# An antibody Fv against a BolA family protein, one replacement at a time

Target, a bacterial BolA family transcriptional regulator: MDPEEIKRRIEEAIPDCTASIVDTGGGNHFQATVVSKHFEGKTMVEQHRMVYEALRSSLADETIHAMALQTFTPKDYEKRQ

Starting antibody Fv, heavy and light chains, each numbered sequentially: VH: QVQLVQSGAEVKKPGSSVKVSCKASGYKLSDHSLHWVRQAPGQGLEWIGWILPELGWREYNEKFKGKATITADESTNTAYMELSSLRSEDTAVYYCARMSASGGYDYWGQGTLVTVSS VL: DIQMTQSPSTLSASVGDRVTITCRSSQSLTSDSGKSYLEWYQQKPGKAPKLLIYKASTLQSGVPARFSGSGSGTEFTLTISSLQPDDFATYYCFQYWVFPFTFGQGTKVEVK

Predicted complex (target, then binder):
Amino acid sequence: MDPEEIKRRIEEAIPDCTASIVDTGGGNHFQATVVSKHFEGKTMVEQHRMVYEALRSSLADETIHAMALQTFTPKDYEKRQ
Amino acid sequence: QVQLVQSGAEVKKPGSSVKVSCKASGYKLSDHSLHWVRQAPGQGLEWIGWILPELGWREYNEKFKGKATITADESTNTAYMELSSLRSEDTAVYYCARMSASGGYDYWGQGTLVTVSS
Amino acid sequence: DIQMTQSPSTLSASVGDRVTITCRSSQSLTSDSGKSYLEWYQQKPGKAPKLLIYKASTLQSGVPARFSGSGSGTEFTLTISSLQPDDFATYYCFQYWVFPFTFGQGTKVEVK
Repeated sequence: MDPEEIKRRIEEAIPDCTASIVDTGGGNHFQATVVSKHFEGKTMVEQHRMVYEALRSSLADETIHAMALQTFTPKDYEKRQ
Repeated sequence: QVQLVQSGAEVKKPGSSVKVSCKASGYKLSDHSLHWVRQAPGQGLEWIGWILPELGWREYNEKFKGKATITADESTNTAYMELSSLRSEDTAVYYCARMSASGGYDYWGQGTLVTVSS
Repeated sequence: DIQMTQSPSTLSASVGDRVTITCRSSQSLTSDSGKSYLEWYQQKPGKAPKLLIYKASTLQSGVPARFSGSGSGTEFTLTISSLQPDDFATYYCFQYWVFPFTFGQGTKVEVK
């Protein structure tokens, strides 16, 4: 699956979102970093659920086999830098 | 009334595997994430990983990748955890727990003792 | 990984005592909105943990009012205002801010 398509689906589903997607092998293993202010006040489980919901069909049919996912608010992401 | 009921205690030899079940009642398993936590004898609690039952998507504490496999069967409202290549240090009580929307484990299974000895 | 350190590890107390347990995290558990992703659990021998406090200070339904939680950032406190016989147990703090979720090592409250 094309990383740009993954990025597009996430950014369309989650408001004010920046997603960075890297293919880590075979077009079905990915690393993803997703930043949105709409993660504020949400648990890590719910933040990841929001991302996985945007990718539901690709997870169900295994076009995405593995994803190393990190989620941040913009403030938490800035602290990381 | 929400309840999580786990399978009974197991005694296993090193190198074997075990599959622990966690049957939910009083709610649909797909409505909440389900987590696994272990406690070795006389020790504290350690988070193993979790599953989104509606997608079958699971994530693990890195320490347990390759050791634990978490699954769910929505048709029987039951989650499972399989431990492979058992060693003596895998001896522990294993709990399943439901995470509420606010992030707390509001319901726990009764625990399953897995004993690994020669 | 966020390390969670409780103190003391063991506490001897009598019925009626005020008990205070502290939990320190290696990173802040407090979001931009001021919500703290810290919980307290009680566990008795042979039983599953029981949720006492979530979001650092919110009492779980059915938990006696003598339990309270406070703190933010990297330091948190569980207080039992007047210890009862039912309160001799091990207490764990727990962070659910980031994966992997982690527990403190536990504080055993035992009869003096």

No binding was measured here; the structures and the effects described are all computed predictions.

## CDR-H3 and CDR-L1

Q: In trial 1, the starting design is the template. In the computational model, do heavy M99I and light S31R, made together, tighten or loosen the complex with the target?

A: They loosen it by a large margin in the prediction, so the starting design remains the template. Heavy M99 sits in CDR-H3 and packs against the target's V45, on a helix. Light S31 sits in CDR-L1 and hydrogen-bonds to E40, in a target loop. After the replacements, the model settles on no reliable placement for either new side chain, so both contacts are lost from view. Isoleucine is still greasy but differently shaped, and arginine is far larger than serine; a poor fit at one or both sites is a plausible reason. The pair was tested together, so the harm can't be assigned to either one.

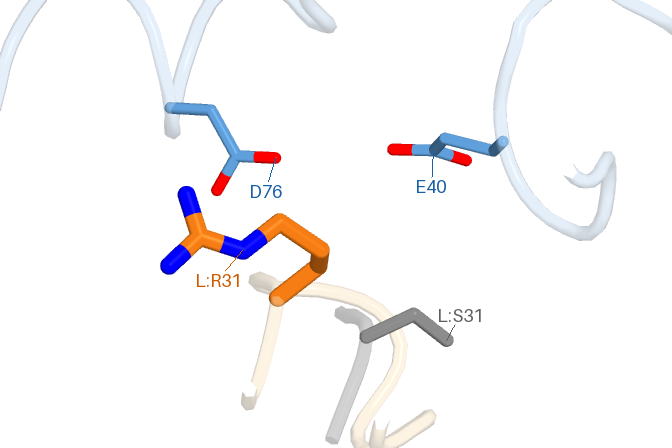
Light S31R, with the old side chain gray, the new one orange and the target's E40 and D76 blue. The close-ups each come from a single predicted structure, whose polar contacts are dashed; the text goes by what most predictions agree on, which may be fewer bonds.

## CDR-H2 along the target helix

Q: In trial 2, is heavy E54D a neutral change as far as binding goes?

A: No, it's beneficial in the prediction, and the design with D54 becomes the template. This CDR-H2 residue faces a helix carrying both positive and negative side chains. E54 forms a salt bridge with the target's R49 while lying close to E53, a like charge. D54 keeps the R49 salt bridge and adds one with R56, though E53 is still nearby. The gain probably comes from one acid now serving two arginines.

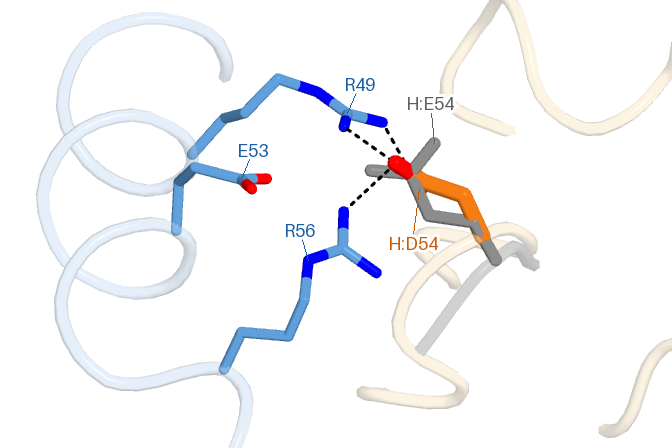
Heavy E54D beside the target's R49, E53 and R56.

Q: In trial 3, is there any binding benefit from heavy L52D and heavy W57F, made together?

A: Yes, a large predicted benefit, and both replacements are carried into the template. Both residues are in CDR-H2. L52 only packs against the target's R49; D52 still touches it and adds a salt bridge. W57 hydrogen-bonds to Y52 and packs on Y52, L59, H65, A66 and M67, whereas F57 keeps only the packing on Y52 and L59. Nearby, heavy L55 gains contacts with R49 and E53, and heavy E59 gains packing on H48, while heavy W50 loses its contact with H48. The new charge pairing at 52 is a likely contributor, since W57F by itself gives up contacts, but this trial doesn't separate the two.

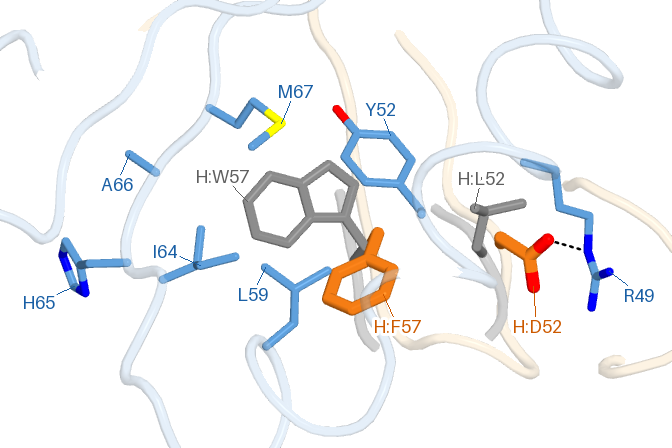
Heavy W57F and L52D near the target's R49, Y52, L59, I64, H65, A66 and M67.

## The light-chain loops

Q: In trial 4, does light A56G tighten or loosen the modelled complex with the target?

A: Neither; the predicted binding is about the same, and the template stays as it was. A56 is in CDR-L2 and has no steady contact with the target, and G56 has none either. With nothing to gain or lose at the interface, a neutral result is what one would expect.

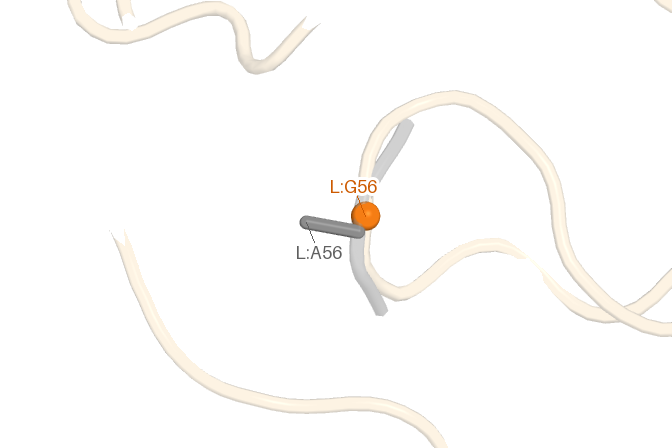
Light A56G, with no target residue close enough to be drawn.

Q: In trial 5, are light K35H and light F99Q, made together, a neutral change as far as binding goes?

A: No, they're detrimental, with a large predicted loss, and the template is kept. K35, in CDR-L1, packs on the target's loop residue G41, and H35 does the same. F99, in CDR-L3, packs on M44, V45 and H48 at the start of the helix; Q99 keeps only M44. Replacing an aromatic ring with a polar side chain at this largely greasy patch is the likelier source of trouble, though the pairing leaves some doubt.

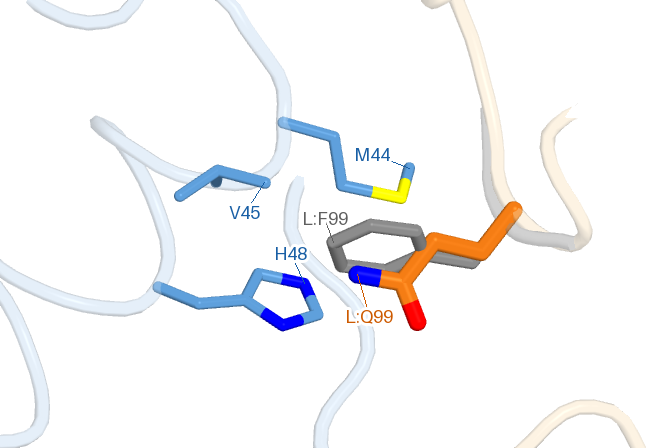
Light F99Q near the target's M44, V45 and H48.

Q: In trial 6, is there any binding benefit from light Y37S and light F101W, made together?

A: None. Together they're a liability, with predicted binding far worse, so the template doesn't change. In CDR-L1, the Y37 side chain hydrogen-bonds to the backbone of the target's G41 and K42, and it packs on K42 and T43. In CDR-L3, F101 packs on M44 and V45. Neither S37 nor W101 is placed with confidence. Serine is too small to replace tyrosine's reach, and tryptophan may be too bulky for the space phenylalanine fills, but the two effects can't be told apart.

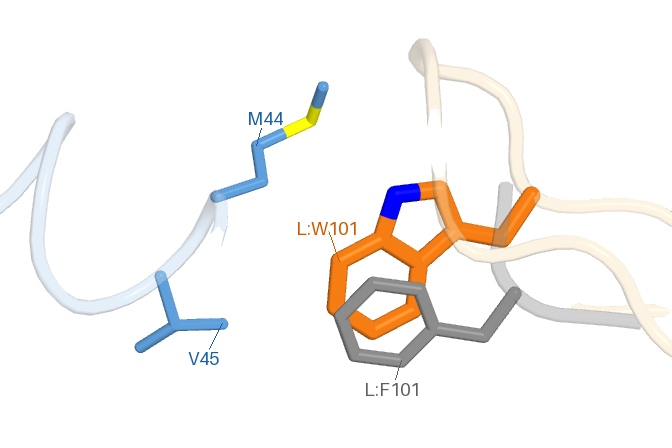
Light F101W near the target's M44 and V45.

## CDR-H1, CDR-H3 and the edge of CDR-L3

Q: In trial 7, does heavy S33Y tighten or loosen the modelled complex with the target?

A: It loosens the complex severely in the prediction, and the template stands. S33, in CDR-H1, is a small residue that only just reaches the target's V45. The model finds no dependable position for Y33. As the sole replacement, it accounts for the loss, and the likely reason is size: a large ring is being put where a very small side chain sat.

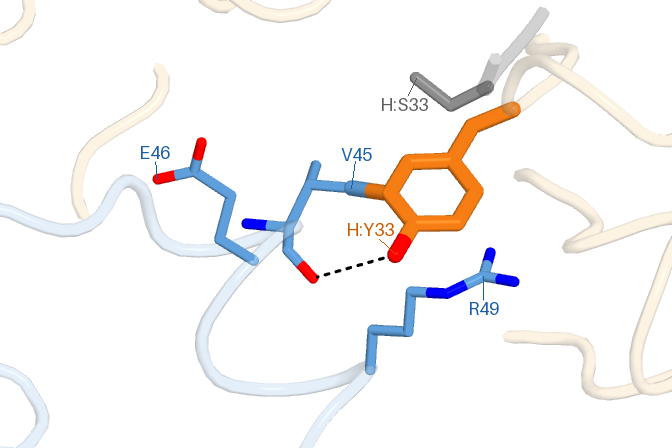
Heavy S33Y near the target's V45, E46 and R49.

Q: In trial 8, are heavy A101D and light W97R, made together, a neutral change as far as binding goes?

A: No, they're beneficial in the prediction, and both enter the template. Heavy A101, in CDR-H3, makes only marginal contact with the target's E46, and D101 does no more. Light W97, in CDR-L3, packs on D76; R97 forms a salt bridge with it instead. The light K35 side chain also gains a hydrogen bond to the backbone of G41. Opposite charges meeting at D76 are the most visible reason for the gain, although the pair was not split.

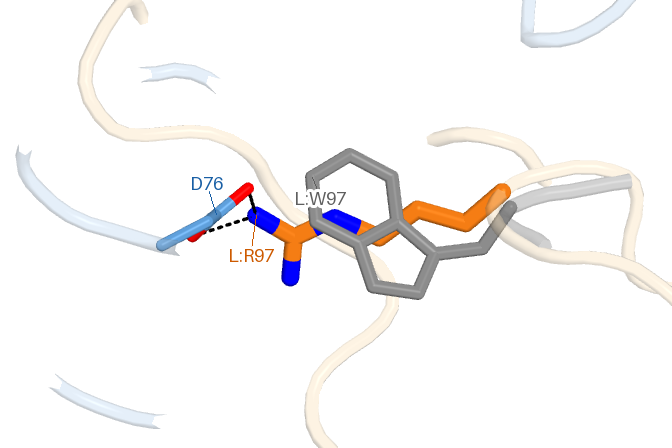
Light W97R beside the target's D76.

## CDR-H2 again, and the light chain beside it

Q: In trial 9, is there any binding benefit from heavy D52L?

A: None. It's a liability, with worse predicted binding, and D52 stays in the template. The replacement restores the starting residue at this position in CDR-H2. D52 forms a salt bridge with the target's R49, while L52 merely packs on it. Heavy W50 picks up H48, but heavy L55 loses E53. Losing the charge pairing is the probable cause, and this single replacement supports a real role for D52 in the model.

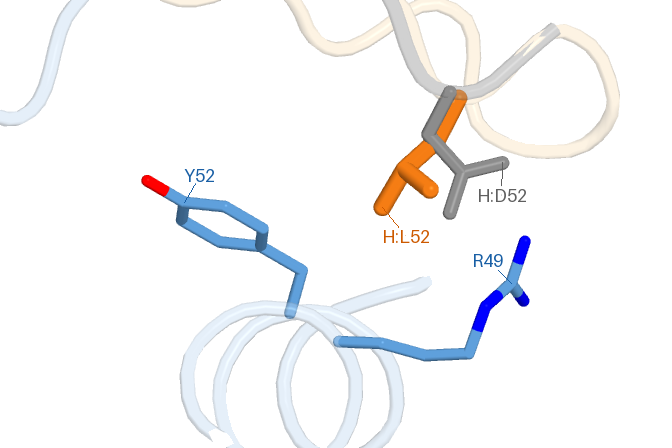
Heavy D52L near the target's R49 and Y52.

Q: In trial 10, do light S33N and light F99L, made together, tighten or loosen the modelled complex with the target?

A: They loosen it in the prediction, and the template is retained. In CDR-L1, S33 bonds to the target's E40 through both its backbone and its side chain; N33 keeps the backbone bond and the packing but not the side-chain bond. In CDR-L3, F99 touches M44, V45 and H48, while L99 touches only M44. New heavy-chain contacts from W50 to H48, and from F57 to H48 and R49, don't make up for this. Leucine is greasy but lacks the aromatic ring, which may matter here; the share due to S33N is unknown.

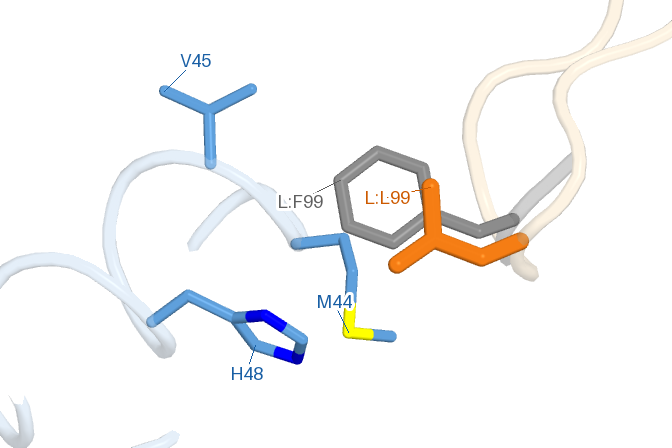
Light F99L near the target's M44, V45 and H48.

Q: In trial 11, is heavy L55Y a neutral change as far as binding goes?

A: No, it's detrimental, with a large predicted loss, so L55 remains in the template. From CDR-H2, L55 packs on the target's Y52, E53 and R56. Y55 keeps E53 and R56 but loses Y52, which heavy W50 now touches instead. Heavy D54 also moves out of range of its like charge, E53. The contact changes look too modest for so large a drop; tyrosine's extra bulk and polarity may be poorly tolerated here.

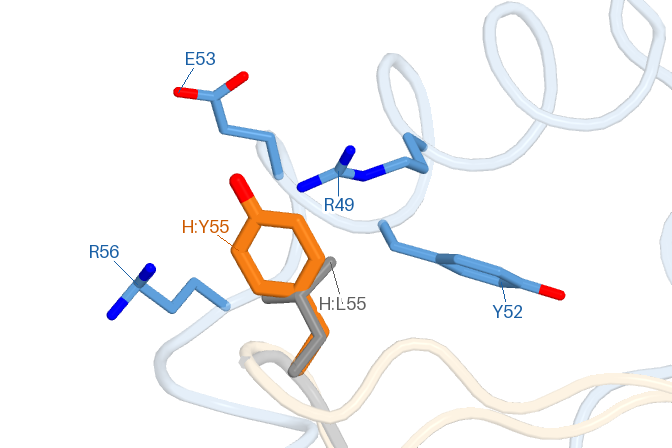
Heavy L55Y near the target's R49, Y52, E53 and R56.

## CDR-L1 and CDR-L3 together

Q: In trial 12, is there any binding benefit from light D32Y and light F101L, made together?

A: None. The pair is a liability, with worse predicted binding, and the template holds. In CDR-L1, D32 packs on the target's K75 and sits near the like charge of E40. Y32 keeps K75 and gains a backbone hydrogen bond to E40. In CDR-L3, F101 packs on M44 and V45, but L101 has no steady target contact. Heavy W50 gains packing on R49. The lost aromatic contact at 101 is the natural suspect, though this trial alone can't prove it.

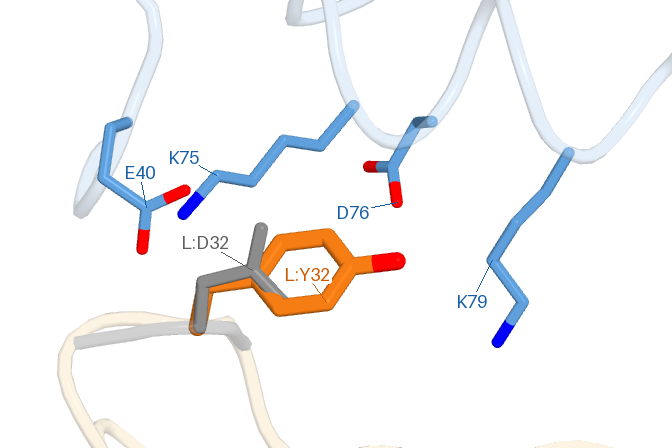
Light D32Y near the target's E40, K75, D76 and K79.

Q: In trial 13, do light S31G and light F99W, made together, tighten or loosen the modelled complex with the target?

A: They loosen it by a large margin in the prediction, leaving the template unchanged. S31 loses its hydrogen bond to the target's E40, since glycine has no side chain to make one. W99 still packs on M44, V45 and H48, just as F99 does. The lost bond may contribute, but the larger ring at 99 could also strain the fit, and the contacts don't settle which matters more.

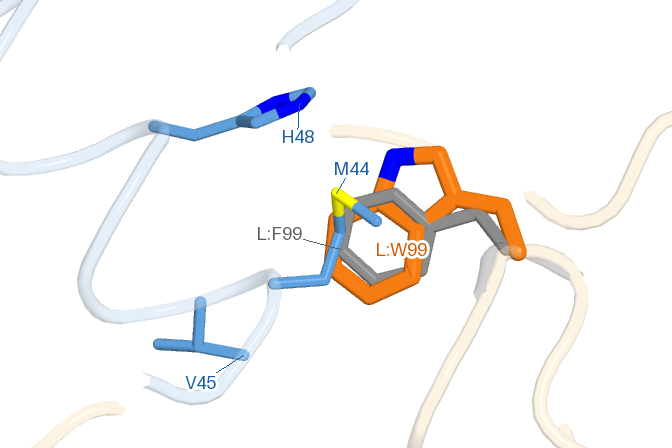
Light F99W near the target's M44, V45 and H48.

Q: In trial 14, is light D32Y, now on its own, a neutral change as far as binding goes?

A: Yes, neutral: predicted binding is about the same, and the template keeps D32. Both side chains pack on the target's K75, and Y32 removes the like charge near E40 without a visible payoff. Set beside trial 12, this points to F101L as the main source of that trial's loss.

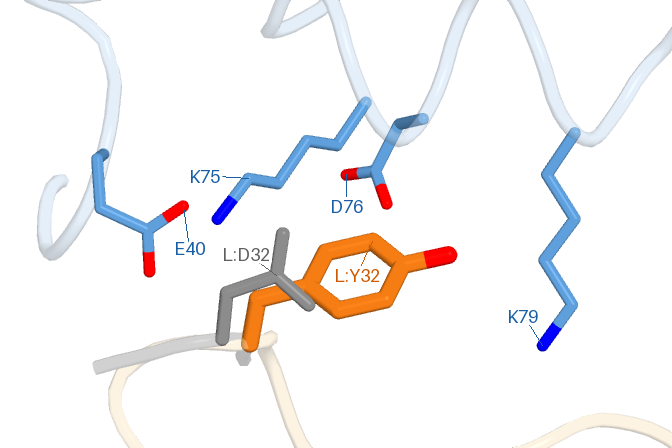
Light D32Y alone, near the target's E40, K75, D76 and K79.

Q: In trial 15, is there any binding benefit from light S31K and light F99Y, made together?

A: None. They're a liability, with predicted binding far worse, and the template stays put. S31 hydrogen-bonds to the target's E40, and F99 packs on M44, V45 and H48; neither K31 nor Y99 gets a trustworthy placement. Lysine's charge could in principle suit E40, so charge alone doesn't rescue the pair. Tyrosine's added polarity at the greasy patch may hurt, but the blame can't be divided.

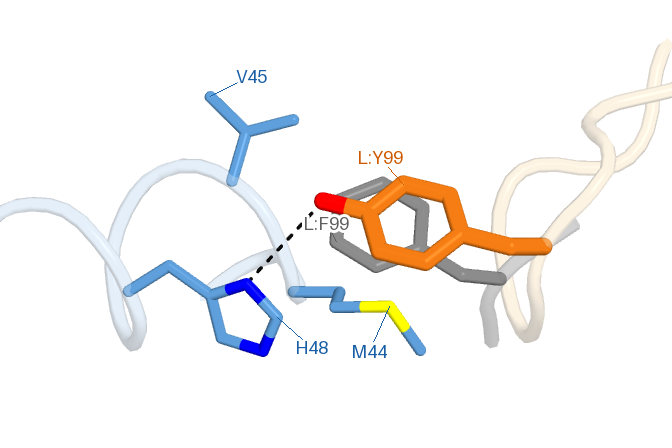
Light F99Y near the target's M44, V45 and H48.

## The final design and what this target wants

The best design overall is the template from trial 8, carrying heavy L52D, E54D, W57F and A101D with light W97R. It is predicted to bind far better than the start: VH: QVQLVQSGAEVKKPGSSVKVSCKASGYKLSDHSLHWVRQAPGQGLEWIGWIDPDLGFREYNEKFKGKATITADESTNTAYMELSSLRSEDTAVYYCARMSDSGGYDYWGQGTLVTVSS VL: DIQMTQSPSTLSASVGDRVTITCRSSQSLTSDSGKSYLEWYQQKPGKAPKLLIYKASTLQSGVPARFSGSGSGTEFTLTISSLQPDDFATYYCFQYRVFPFTFGQGTKVEVK

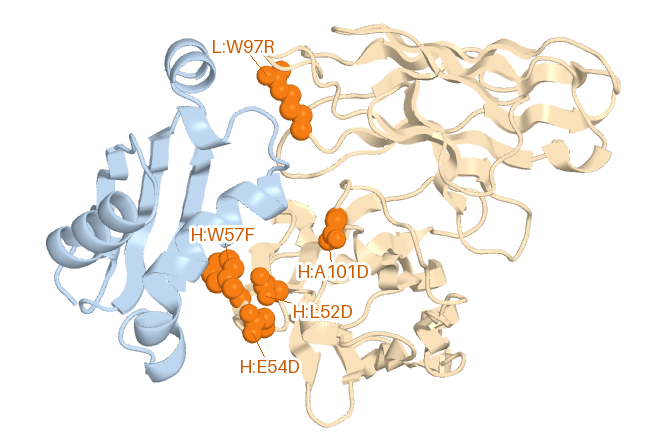
The whole final complex, with the target pale blue, the binder pale orange and the side chains that differ from the start shown as orange spheres.

The predictions favor acids in CDR-H2 facing the helix arginines: aspartate at heavy 52 for R49, and at heavy 54 for R56. The evidence is firm within the model, since D52L and E54D were each tested alone. Between them, heavy 55 favors leucine over tyrosine, and heavy 33 in CDR-H1 favors a small serine over a bulky ring.

On the light chain, phenylalanine is favored at 99 and 101, against M44 and V45. Glutamine, leucine, tryptophan and tyrosine at 99 all came with losses, but always beside another replacement. At 101, leucine looks harmful and tryptophan is suspect. Serine at light 31 is likewise favored near E40, since arginine, glycine and lysine all appeared in losing pairs. Light Y37 and heavy M99 are best left alone, on thinner evidence.

At light 97, arginine appears to suit D76, though it was tested only with heavy A101D. Light 32 and 56 tolerate the changes tried. Overall, the predictions favor matching the target's charges at the rim, keeping aromatic rings on its greasy patch, and avoiding extra bulk where a small or snugly packed side chain already sits.